Nanobody design against a bacterial DUF4258 protein

A tyrosine on a strand near the N-terminus marks the binding site on this target, a bacterial DUF4258 domain-containing protein. Beside the strand lie helices bearing leucines, glutamates and arginines. The structures and outcomes described here all come from computation, and none is an experimental measurement.

Target sequence: MGSPEYVLTQHAREVLEKRGIPLEWIERALAFPETVEKDRVDPSLEHRLVRIPERGKVLRVVVNPKPHPMRVVTVFLDQRVVL

Starting nanobody (VHH): QVQLVESGGGLVQAGGSLRLSCAASGRTSDIATVGWFRQAQGKEREFVATINWIGSSTYYTNSVKGRFTISRDDATNTVYLQMNSLKPEDTAIYYCAAALTYSLSGYGSASAYNYWGQGTQVTVSS

Here is the predicted structure of the unmutated complex.
């Protein structure tokens, strides 16, 4: 069965399109996160963070990793974080 | 429920071109990825190309890189496979497939695809 898979919630899809976030950046965060944090409120969620050298910023991907496929809930460039 | 209908197959001489179309209907808002697969007589179905619905990222199997181009038209929910510089080994039934998931490897096995078209025959004569 091989490769991990993911889906985007409707909200995440809208955010990606509105903010011009390419799937490649999300995929880097899902596969090779530099930092993983637990969500403060929902224990089923975690945040996967990766530097985006192209923008000089950090991408934060909020994901539920338990279901198959895993579910990306939202994404954003987090300007308050330095990795 | 997603329905996929391929068209554009046919007989063409080596070095020629064909453009395949895959028209999607039904609940198309749930589609994440559309791909083309092919199956030559006596062989297993193989991956050819895929396109992600968001961002239009594409992947190709090595034997078609530089010759085939996958694209999509959001207005018509149609995915195309432009096939140039065709060779006899490209002869196969070409299937369009849709997945409700994205793959971290950039393309998936046939088992990752939930919906399949009926196929369109491409025959490349020498």
């Amino acid at each position: 069965m091989g490769s991990p898979e993911y889906v985007l919630t409707q909200h995440a899809r809208e955010v990606l399109e509105k903010r011009g976030i390419p799937l490649e950046w999300i995929e880097r965060a899902l596969a090779f996160p530099e930092t993983v944090e637990k969500d403060r409120v929902d224990p089923s969620l975690e945040h996967r963070l990766v530097r985006i050298p192209e923008r000089g910023k950090v991408l934060r991907v909020v994901v539920n990793p338990k279901p198959h496929p895993m579910r990306v809930v939202t994404v954003f460039l987090d300007q308050r974080v330095v990795l | 429920q997603v329905q996929l209908v391929e068209s554009g197959g046919g007989l063409v001489q080596a070095g020629g071109s064909l453009r395949l179309s895959c028209a999607a209907s039904g609940r198309t808002s749930d589609i994440a990825t559309v791909g083309w697969f092919r199956q030559a007589q006596g062989k297993e179905r193989e991956f050819v190309a895929t396109i992600n619905w968001i961002g239009s990222s594409t992947y190709y199997t090595n034997s078609v890189k530089g010759r085939f181009t996958i694209s999509r038209d959001d207005a018509t929910n149609t995915v195309y496979l432009q096939m140039n510089s065709l060779k006899p080994e490209d002869t196969a039934i070409y299937y369009c497939a849709a997945a409700l998931t994205y793959s971290l490897s950039g393309y998936g096995s046939a088992s990752a695809y939930n919906y399949w078209g009926q196929g369109t025959q491409v025959t490349v004569s020498s």

Residues are numbered sequentially along each chain, without an antibody numbering scheme. That tyrosine is target Tyr6, and the binder's CDR3 runs alongside it, with Tyr102 and Leu104 making backbone hydrogen bonds to target Tyr6 and Pro4. In CDR2, binder Asn52 and Ile54 lie against target Leu23. Each design makes substitutions in the best binder so far, called the working design.

Design 1. T101I replaces a CDR3 threonine that rests against target Glu5, Val7 and Pro69. The substitution is predicted to hurt binding and is not kept. The variant cannot be placed reliably on the target. Isoleucine keeps threonine's branching but lacks its hydroxyl, so this spot beside a glutamate may prefer a compact polar side chain.

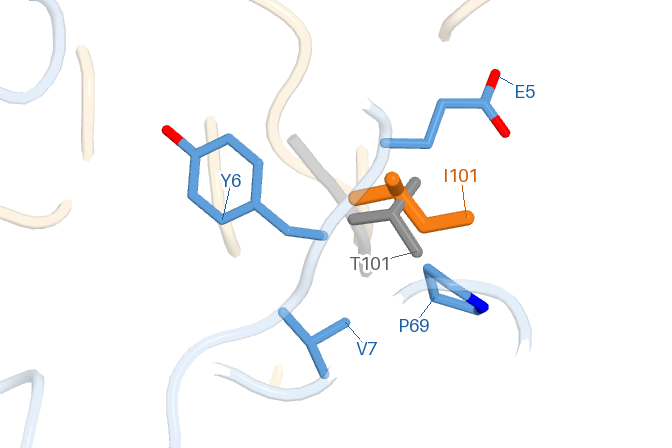
T101I near target Glu5, Tyr6, Val7 and Pro69, with the old side chain gray, the new one orange and target residues blue. Dashes in these pictures mark polar contacts in a single prediction; the description keeps to bonds found in a majority of the models.

Design 2. S103I changes a CDR3 serine that only grazes target Ser3, Pro4, Tyr6 and Glu27. We'd expect binding to be much weaker than the working design's, so the serine stays. No convincing complex emerges. Serine lies between the two residues that pair with the target backbone, where a bulky, branched side chain could distort the loop.

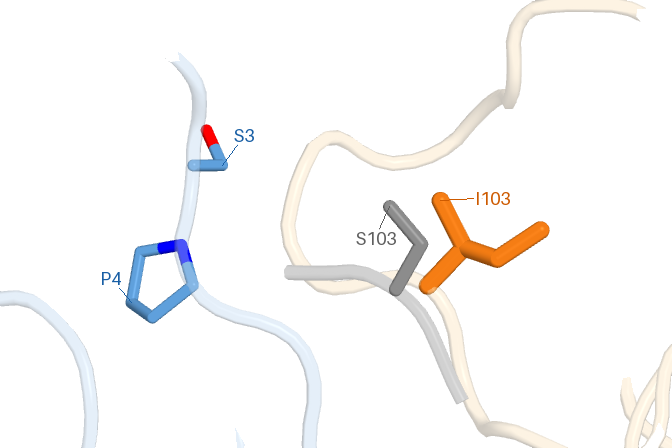
S103I beside target Ser3 and Pro4.

Design 3. L100R alters a CDR3 leucine in marginal contact with target Val7. Compared with the working design, the variant shows a predicted loss of affinity and is dropped. Its placement is uncertain, and so slight a contact does not explain the loss. Leucine may help support the loop itself.

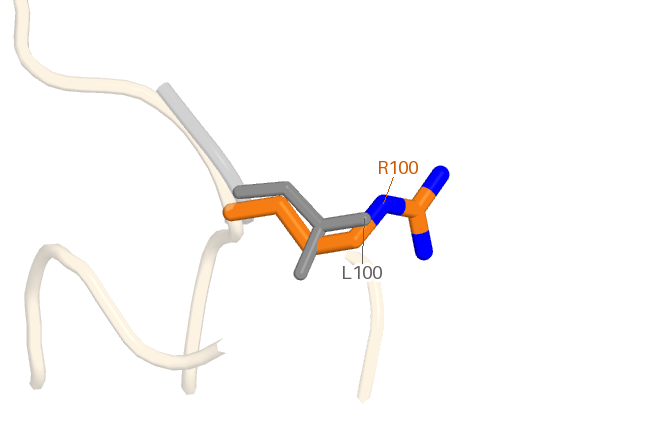
L100R, with no target residue close enough to be drawn.

Design 4. I54F exchanges the CDR2 isoleucine that lies against target Arg13 and Leu23. The modelled interface binds about as well as before, and isoleucine is retained. Phenylalanine keeps the Arg13 contact and gives up Leu23. The position seems to accept a larger hydrophobic group without profiting from it.

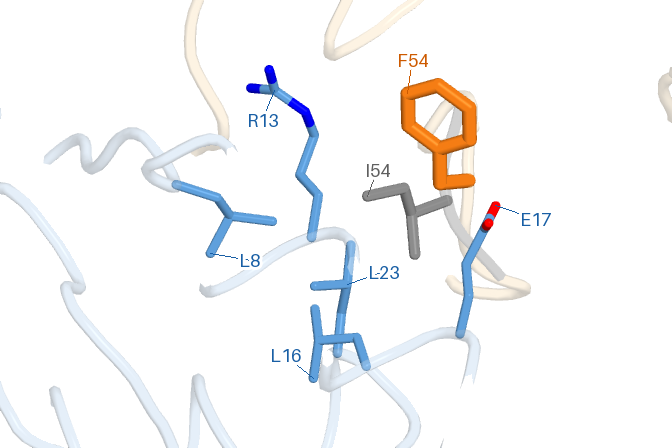
I54F among target Leu8, Arg13, Leu16, Glu17 and Leu23.

Design 5. Y102Q replaces the CDR3 tyrosine that pairs with the backbone of target Tyr6 and nestles against Tyr6, Leu8 and Leu23. The predicted effect on affinity is strongly detrimental, and tyrosine stays. The model finds no dependable binding arrangement. Glutamine could make the same backbone bond, so the likelier problem is the loss of a ring covering this hydrophobic patch.

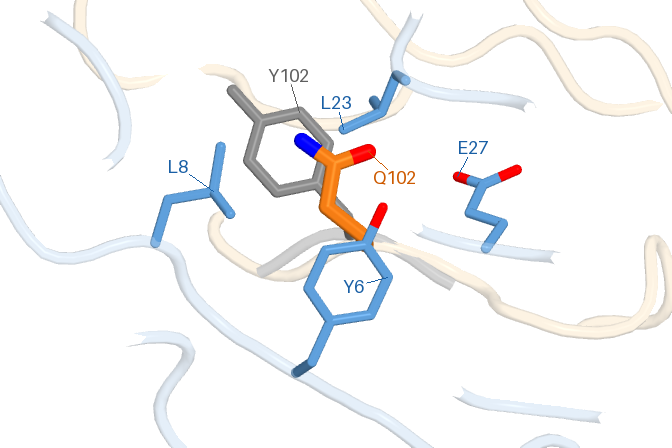
Y102Q facing target Tyr6, Leu8, Leu23 and Glu27.

Design 6. T101D/Y102K/S111N changes three CDR3 residues. Thr101 touches target Glu5, Val7 and Pro69, Tyr102 covers Tyr6, Leu8 and Leu23, and Ser111 has no lasting contact. Together they are predicted to hurt binding badly and are discarded. The complex is poorly defined. Aspartate might repel target Glu5 and lysine seems ill suited to the hydrophobic patch, but their effects cannot be separated.

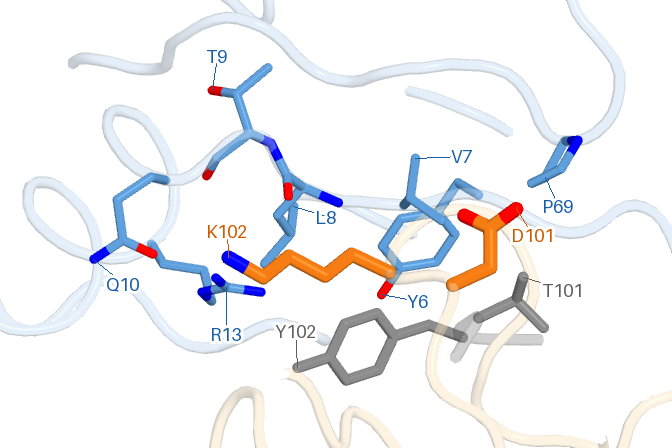
T101D and Y102K laid onto the earlier design's pose, near target Tyr6, Val7, Leu8, Arg13 and Pro69.

Design 7. N52Y enlarges a CDR2 residue that touches target Leu23. We'd expect stronger binding than the working design's, and this variant takes its place. Tyrosine keeps the Leu23 contact, probably covering the leucine more fully. Elsewhere, binder Ser57 gains a hydrogen bond to target Glu24 and binder Leu104 reaches target Ala31, suggesting that the whole interface settles a little differently.

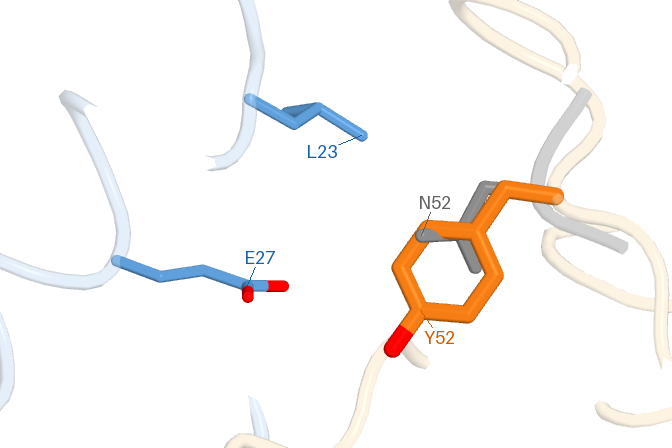
N52Y beside target Leu23 and Glu27.

Design 8. T101L replaces the threonine against target Glu5, Val7 and Pro69, which in the working design also hydrogen-bonds to Glu5. The variant shows a large predicted loss of affinity and is set aside. It has no reliable position on the target. Like isoleucine, leucine adds bulk and cannot offer a side-chain hydrogen bond, which supports a polar preference here.

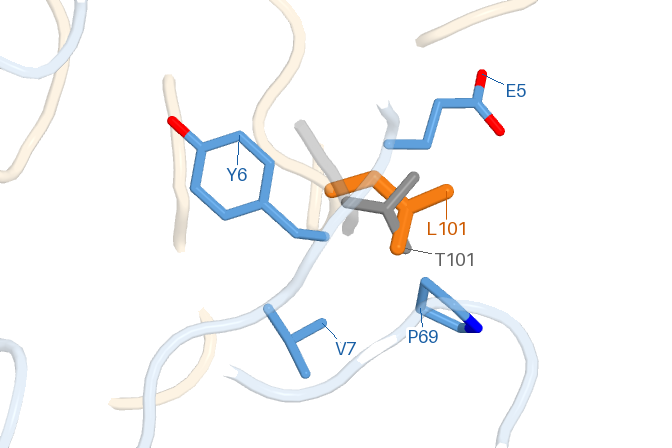
T101L near target Glu5, Tyr6, Val7 and Pro69.

Design 9. Y102S shrinks the CDR3 residue covering target Tyr6, Leu8 and Leu23. The modelled interface binds far worse, so tyrosine remains. No bound arrangement is well supported. Serine offers a hydroxyl but almost no nonpolar surface, which again points to the ring as the useful part.

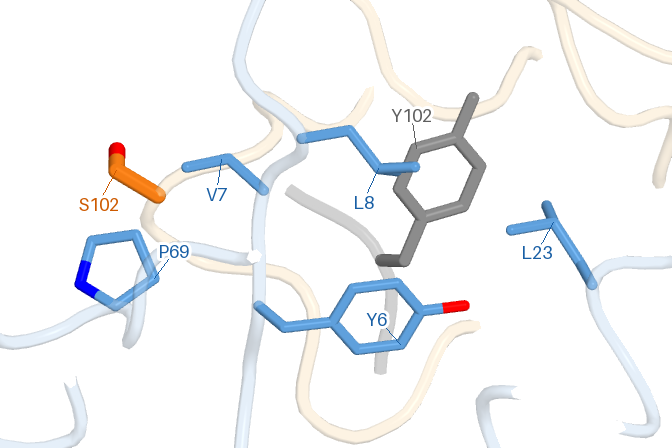
Y102S laid onto the earlier design's pose, near target Tyr6, Val7, Leu8, Leu23 and Pro69.

Design 10. Y59I/Y102M/L104Y spans two loops. Tyr59 in CDR2 brushes target Glu24, Tyr102 covers the Tyr6 patch, and Leu104 sits among target Pro4, Tyr6, Glu27, Leu30 and Ala31. The expected effect on affinity is severely detrimental, and none is kept. The binder's placement becomes unclear. Methionine may stand in poorly for a ring, or tyrosine may overfill the space at 104, but no single cause is isolated.

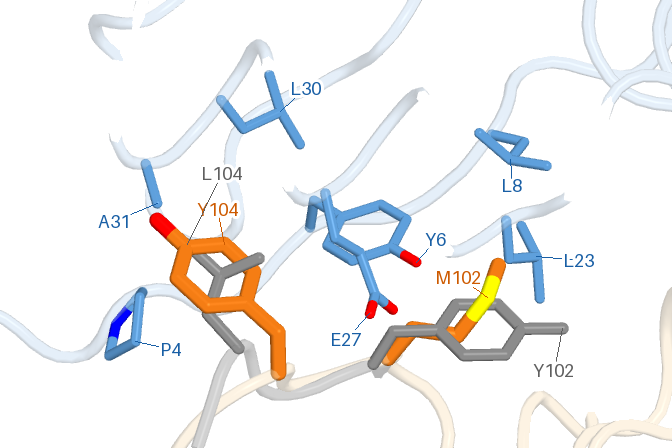
Y102M and L104Y among target Pro4, Tyr6, Leu8, Leu23, Glu27, Leu30 and Ala31.

Design 11. I54M puts a flexible chain in place of the CDR2 isoleucine touching target Arg13 and Leu23. It is predicted neither to help nor to hurt appreciably, and isoleucine stays. Methionine leaves Leu23 and lies along target Arg13, Leu16 and Glu17. Binder Tyr52 gains contact with target Glu27, while binder Ser57 loses its bond to Glu24. These exchanges apparently balance.

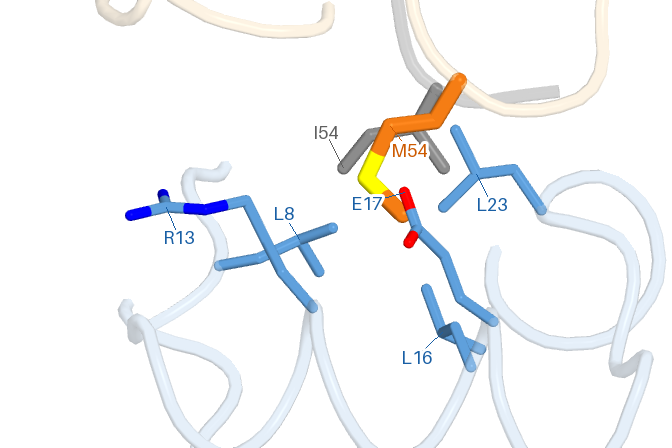
I54M among target Leu8, Arg13, Leu16, Glu17 and Leu23.

Design 12. I54S puts a small polar residue at the same spot against target Arg13 and Leu23. We'd expect binding far weaker than the working design's, and the substitution is rejected. The model cannot settle on a complex. Since isoleucine, phenylalanine and methionine perform alike, nonpolar bulk probably matters more than exact shape, perhaps to cover the hydrocarbon stem of Arg13.

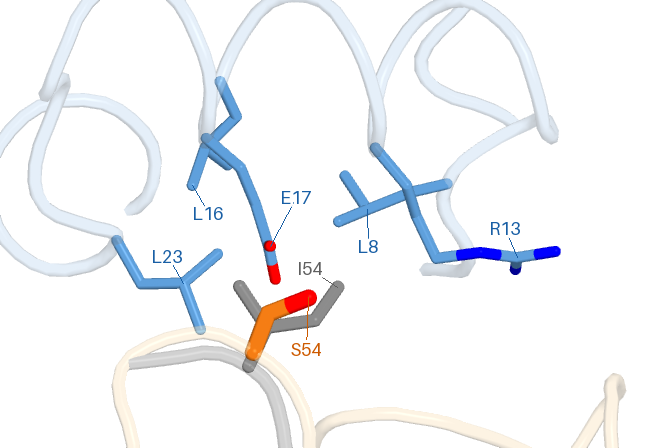
I54S among target Leu8, Arg13, Leu16, Glu17 and Leu23.

Design 13. S29V/S57A/T101G alters all three CDRs. Ser29 skims target Arg13, Ser57 hydrogen-bonds to Glu24, and Thr101 bonds to Glu5 while touching Val7 and Pro69. Relative to the working design, predicted affinity falls steeply, and the set is dropped. No trustworthy pose results. Both hydroxyls that bond to glutamates are gone, and glycine may loosen CDR3, though the share of each is unknown.

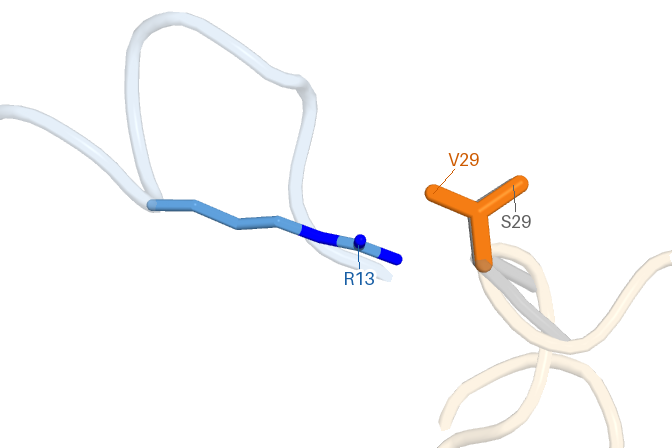
S29V laid onto the earlier design's pose, near target Arg13.

Design 14. S57L changes only the CDR2 serine bonded to target Glu24. The modelled interface binds worse, so serine stays. The variant's position is uncertain. Leucine cannot make the bond, but design 11 loses it with no net penalty, so a bulky nonpolar group beside the carboxylate may be part of the cost.

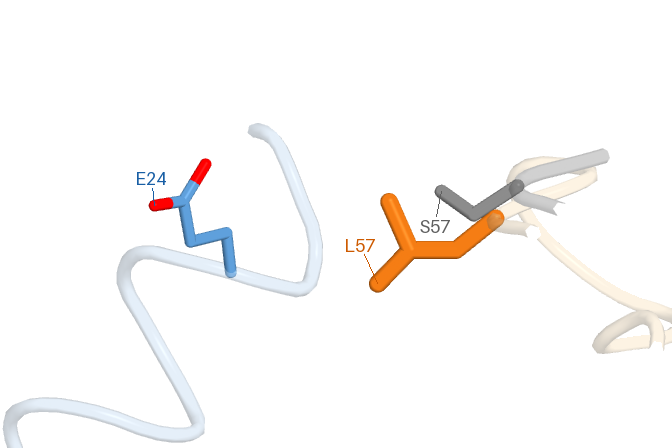
S57L beside target Glu24.

Design 15. T101N/Y102F/S105F changes three CDR3 residues. Thr101 bonds to target Glu5, Tyr102 covers Tyr6, Leu8 and Leu23, and Ser105 hydrogen-bonds to Ser3 in the starting complex. The predicted effect on affinity is beneficial, and this becomes the working design. Asn101 preserves the Glu5 bond and the Val7 and Pro69 contacts. Phe102 keeps the backbone pairing and touches Tyr6 and Leu23, though not Leu8 here. Phe105 reaches target Glu27, Ala31 and Phe32, and the backbone of binder Leu104 now bonds to target Ser3. The added nonpolar contact at 105 is a plausible source of the gain, but no substitution is tested alone.

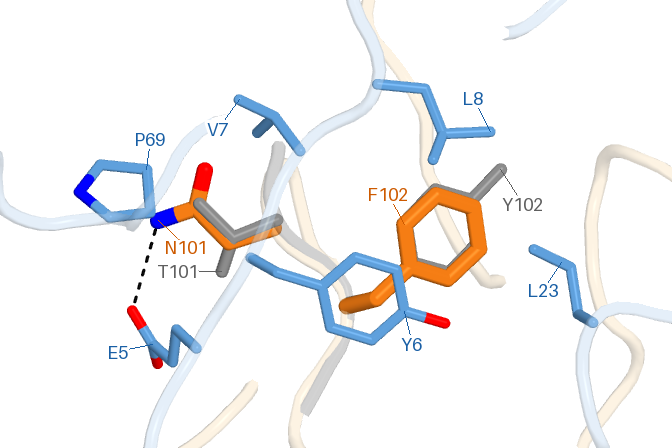
T101N and Y102F against target Glu5, Tyr6, Val7, Leu8, Leu23 and Pro69.

Design 16. L104V shortens the CDR3 residue that bonds through its backbone to target Ser3 and Pro4 and sits among Pro4, Tyr6, Glu27, Leu30 and Ala31. It is predicted to help binding and is carried forward. Valine keeps all these interactions, while binder Phe105 adds a backbone hydrogen bond to target Glu27 and a contact with Arg28. The smaller side chain may let the loop sit closer to the helix.

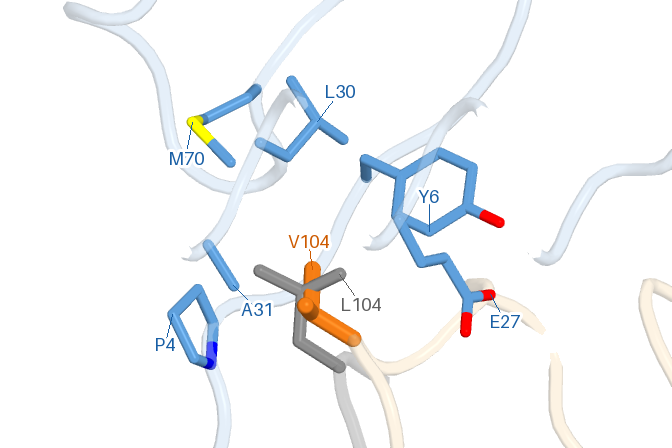
L104V among target Pro4, Tyr6, Glu27, Leu30, Ala31 and Met70.

Design 17. G55D/S103K/F105Y alters both contacting loops. Gly55 has no persistent contact, Ser103 lightly touches target Ser3 through Tyr6 and Glu27, and Phe105 lies on Glu27, Arg28, Ala31 and Phe32. We'd expect much weaker binding than the working design's, so none is adopted. The complex is not confidently modelled. Lysine could crowd position 103, as isoleucine may in design 2, but the other substitutions could also contribute.

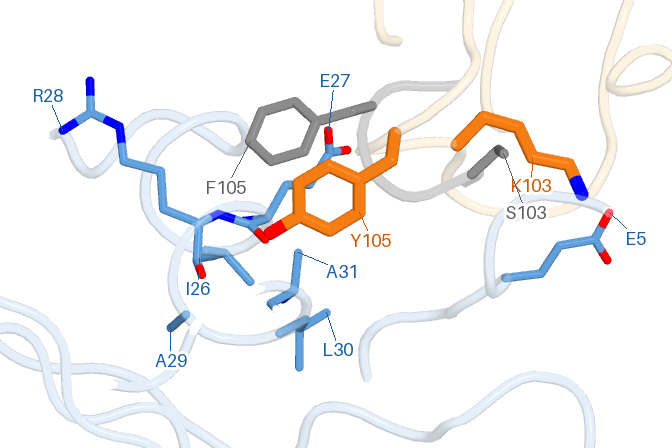
S103K and F105Y laid onto the earlier design's pose, near target Glu5, Glu27, Arg28, Leu30 and Ala31.

Design 18. Y52G/F102Y/F105S changes three aromatic residues. In the working design, Tyr52 touches target Leu23 and now hydrogen-bonds to Glu27, Phe102 covers Tyr6, Leu8 and Leu23, and Phe105 lies on the helix near Ala31. The variant shows a large predicted loss of affinity and is not kept. No clear binding mode remains. Tyr102 and Ser105 both occur in earlier working designs, which casts suspicion on Gly52, although losing the rings at 52 and 105 together may be what matters.

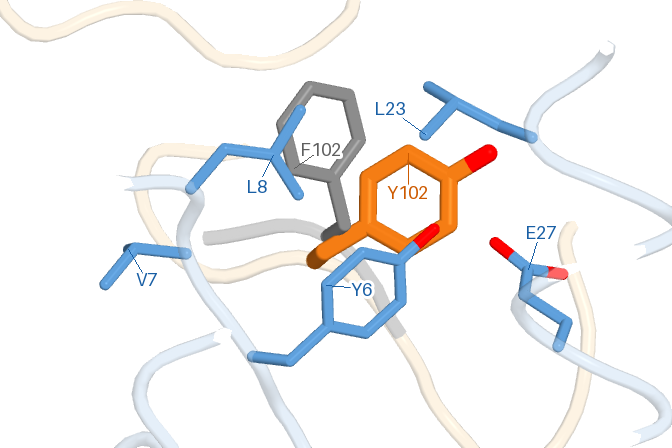
F102Y laid onto the earlier design's pose, near target Tyr6, Val7, Leu8, Leu23 and Glu27.

Design 19. Y52F removes only the hydroxyl from the CDR2 tyrosine that touches target Leu23 and bonds to Glu27. The modelled interface binds far worse, and tyrosine is retained. The variant cannot be positioned with confidence. Phenylalanine could still cover Leu23, so the hydroxyl's bond to Glu27 appears important in this interface.

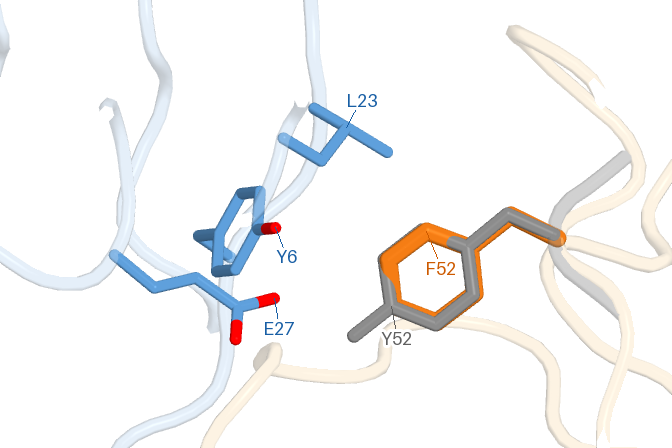
Y52F near target Tyr6, Leu23 and Glu27.

The best binder overall is design 16, carrying N52Y/T101N/Y102F/L104V/S105F. It is predicted to bind far better than the starting nanobody, and its interface is modelled with confidence.

Final sequence: QVQLVESGGGLVQAGGSLRLSCAASGRTSDIATVGWFRQAQGKEREFVATIYWIGSSTYYTNSVKGRFTISRDDATNTVYLQMNSLKPEDTAIYYCAAALNFSVFGYGSASAYNYWGQGTQVTVSS

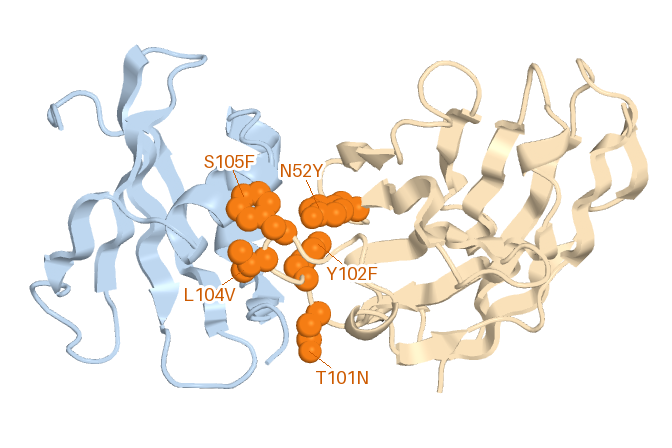
The final complex, with the target pale blue, the binder pale orange and the side chains that differ from the start as orange spheres.

The predictions favor a CDR3 that pairs with the target backbone at Pro4 and Tyr6 and sets an aromatic ring, phenylalanine or tyrosine, at binder position 102 over target Tyr6, Leu8 and Leu23. Around that ring, they favor a compact polar residue at 101, threonine or asparagine, to bond with target Glu5, serine at 103, and valine over leucine at 104 beside target Leu30 and Ala31. Phenylalanine at 105 extends the interface to target Arg28 and Phe32, though its individual benefit is untested. In CDR2, they favor tyrosine at 52, with its ring on target Leu23 and its hydroxyl on Glu27, and a sizeable hydrophobic residue at 54 against target Arg13.

The same predictions argue against isoleucine or leucine at binder position 101, glutamine or serine at 102, serine at 54 and removal of the hydroxyl at 52. They also disfavor isoleucine at 103, arginine at 100 and leucine at 57, so a position with little target contact is not necessarily free to change.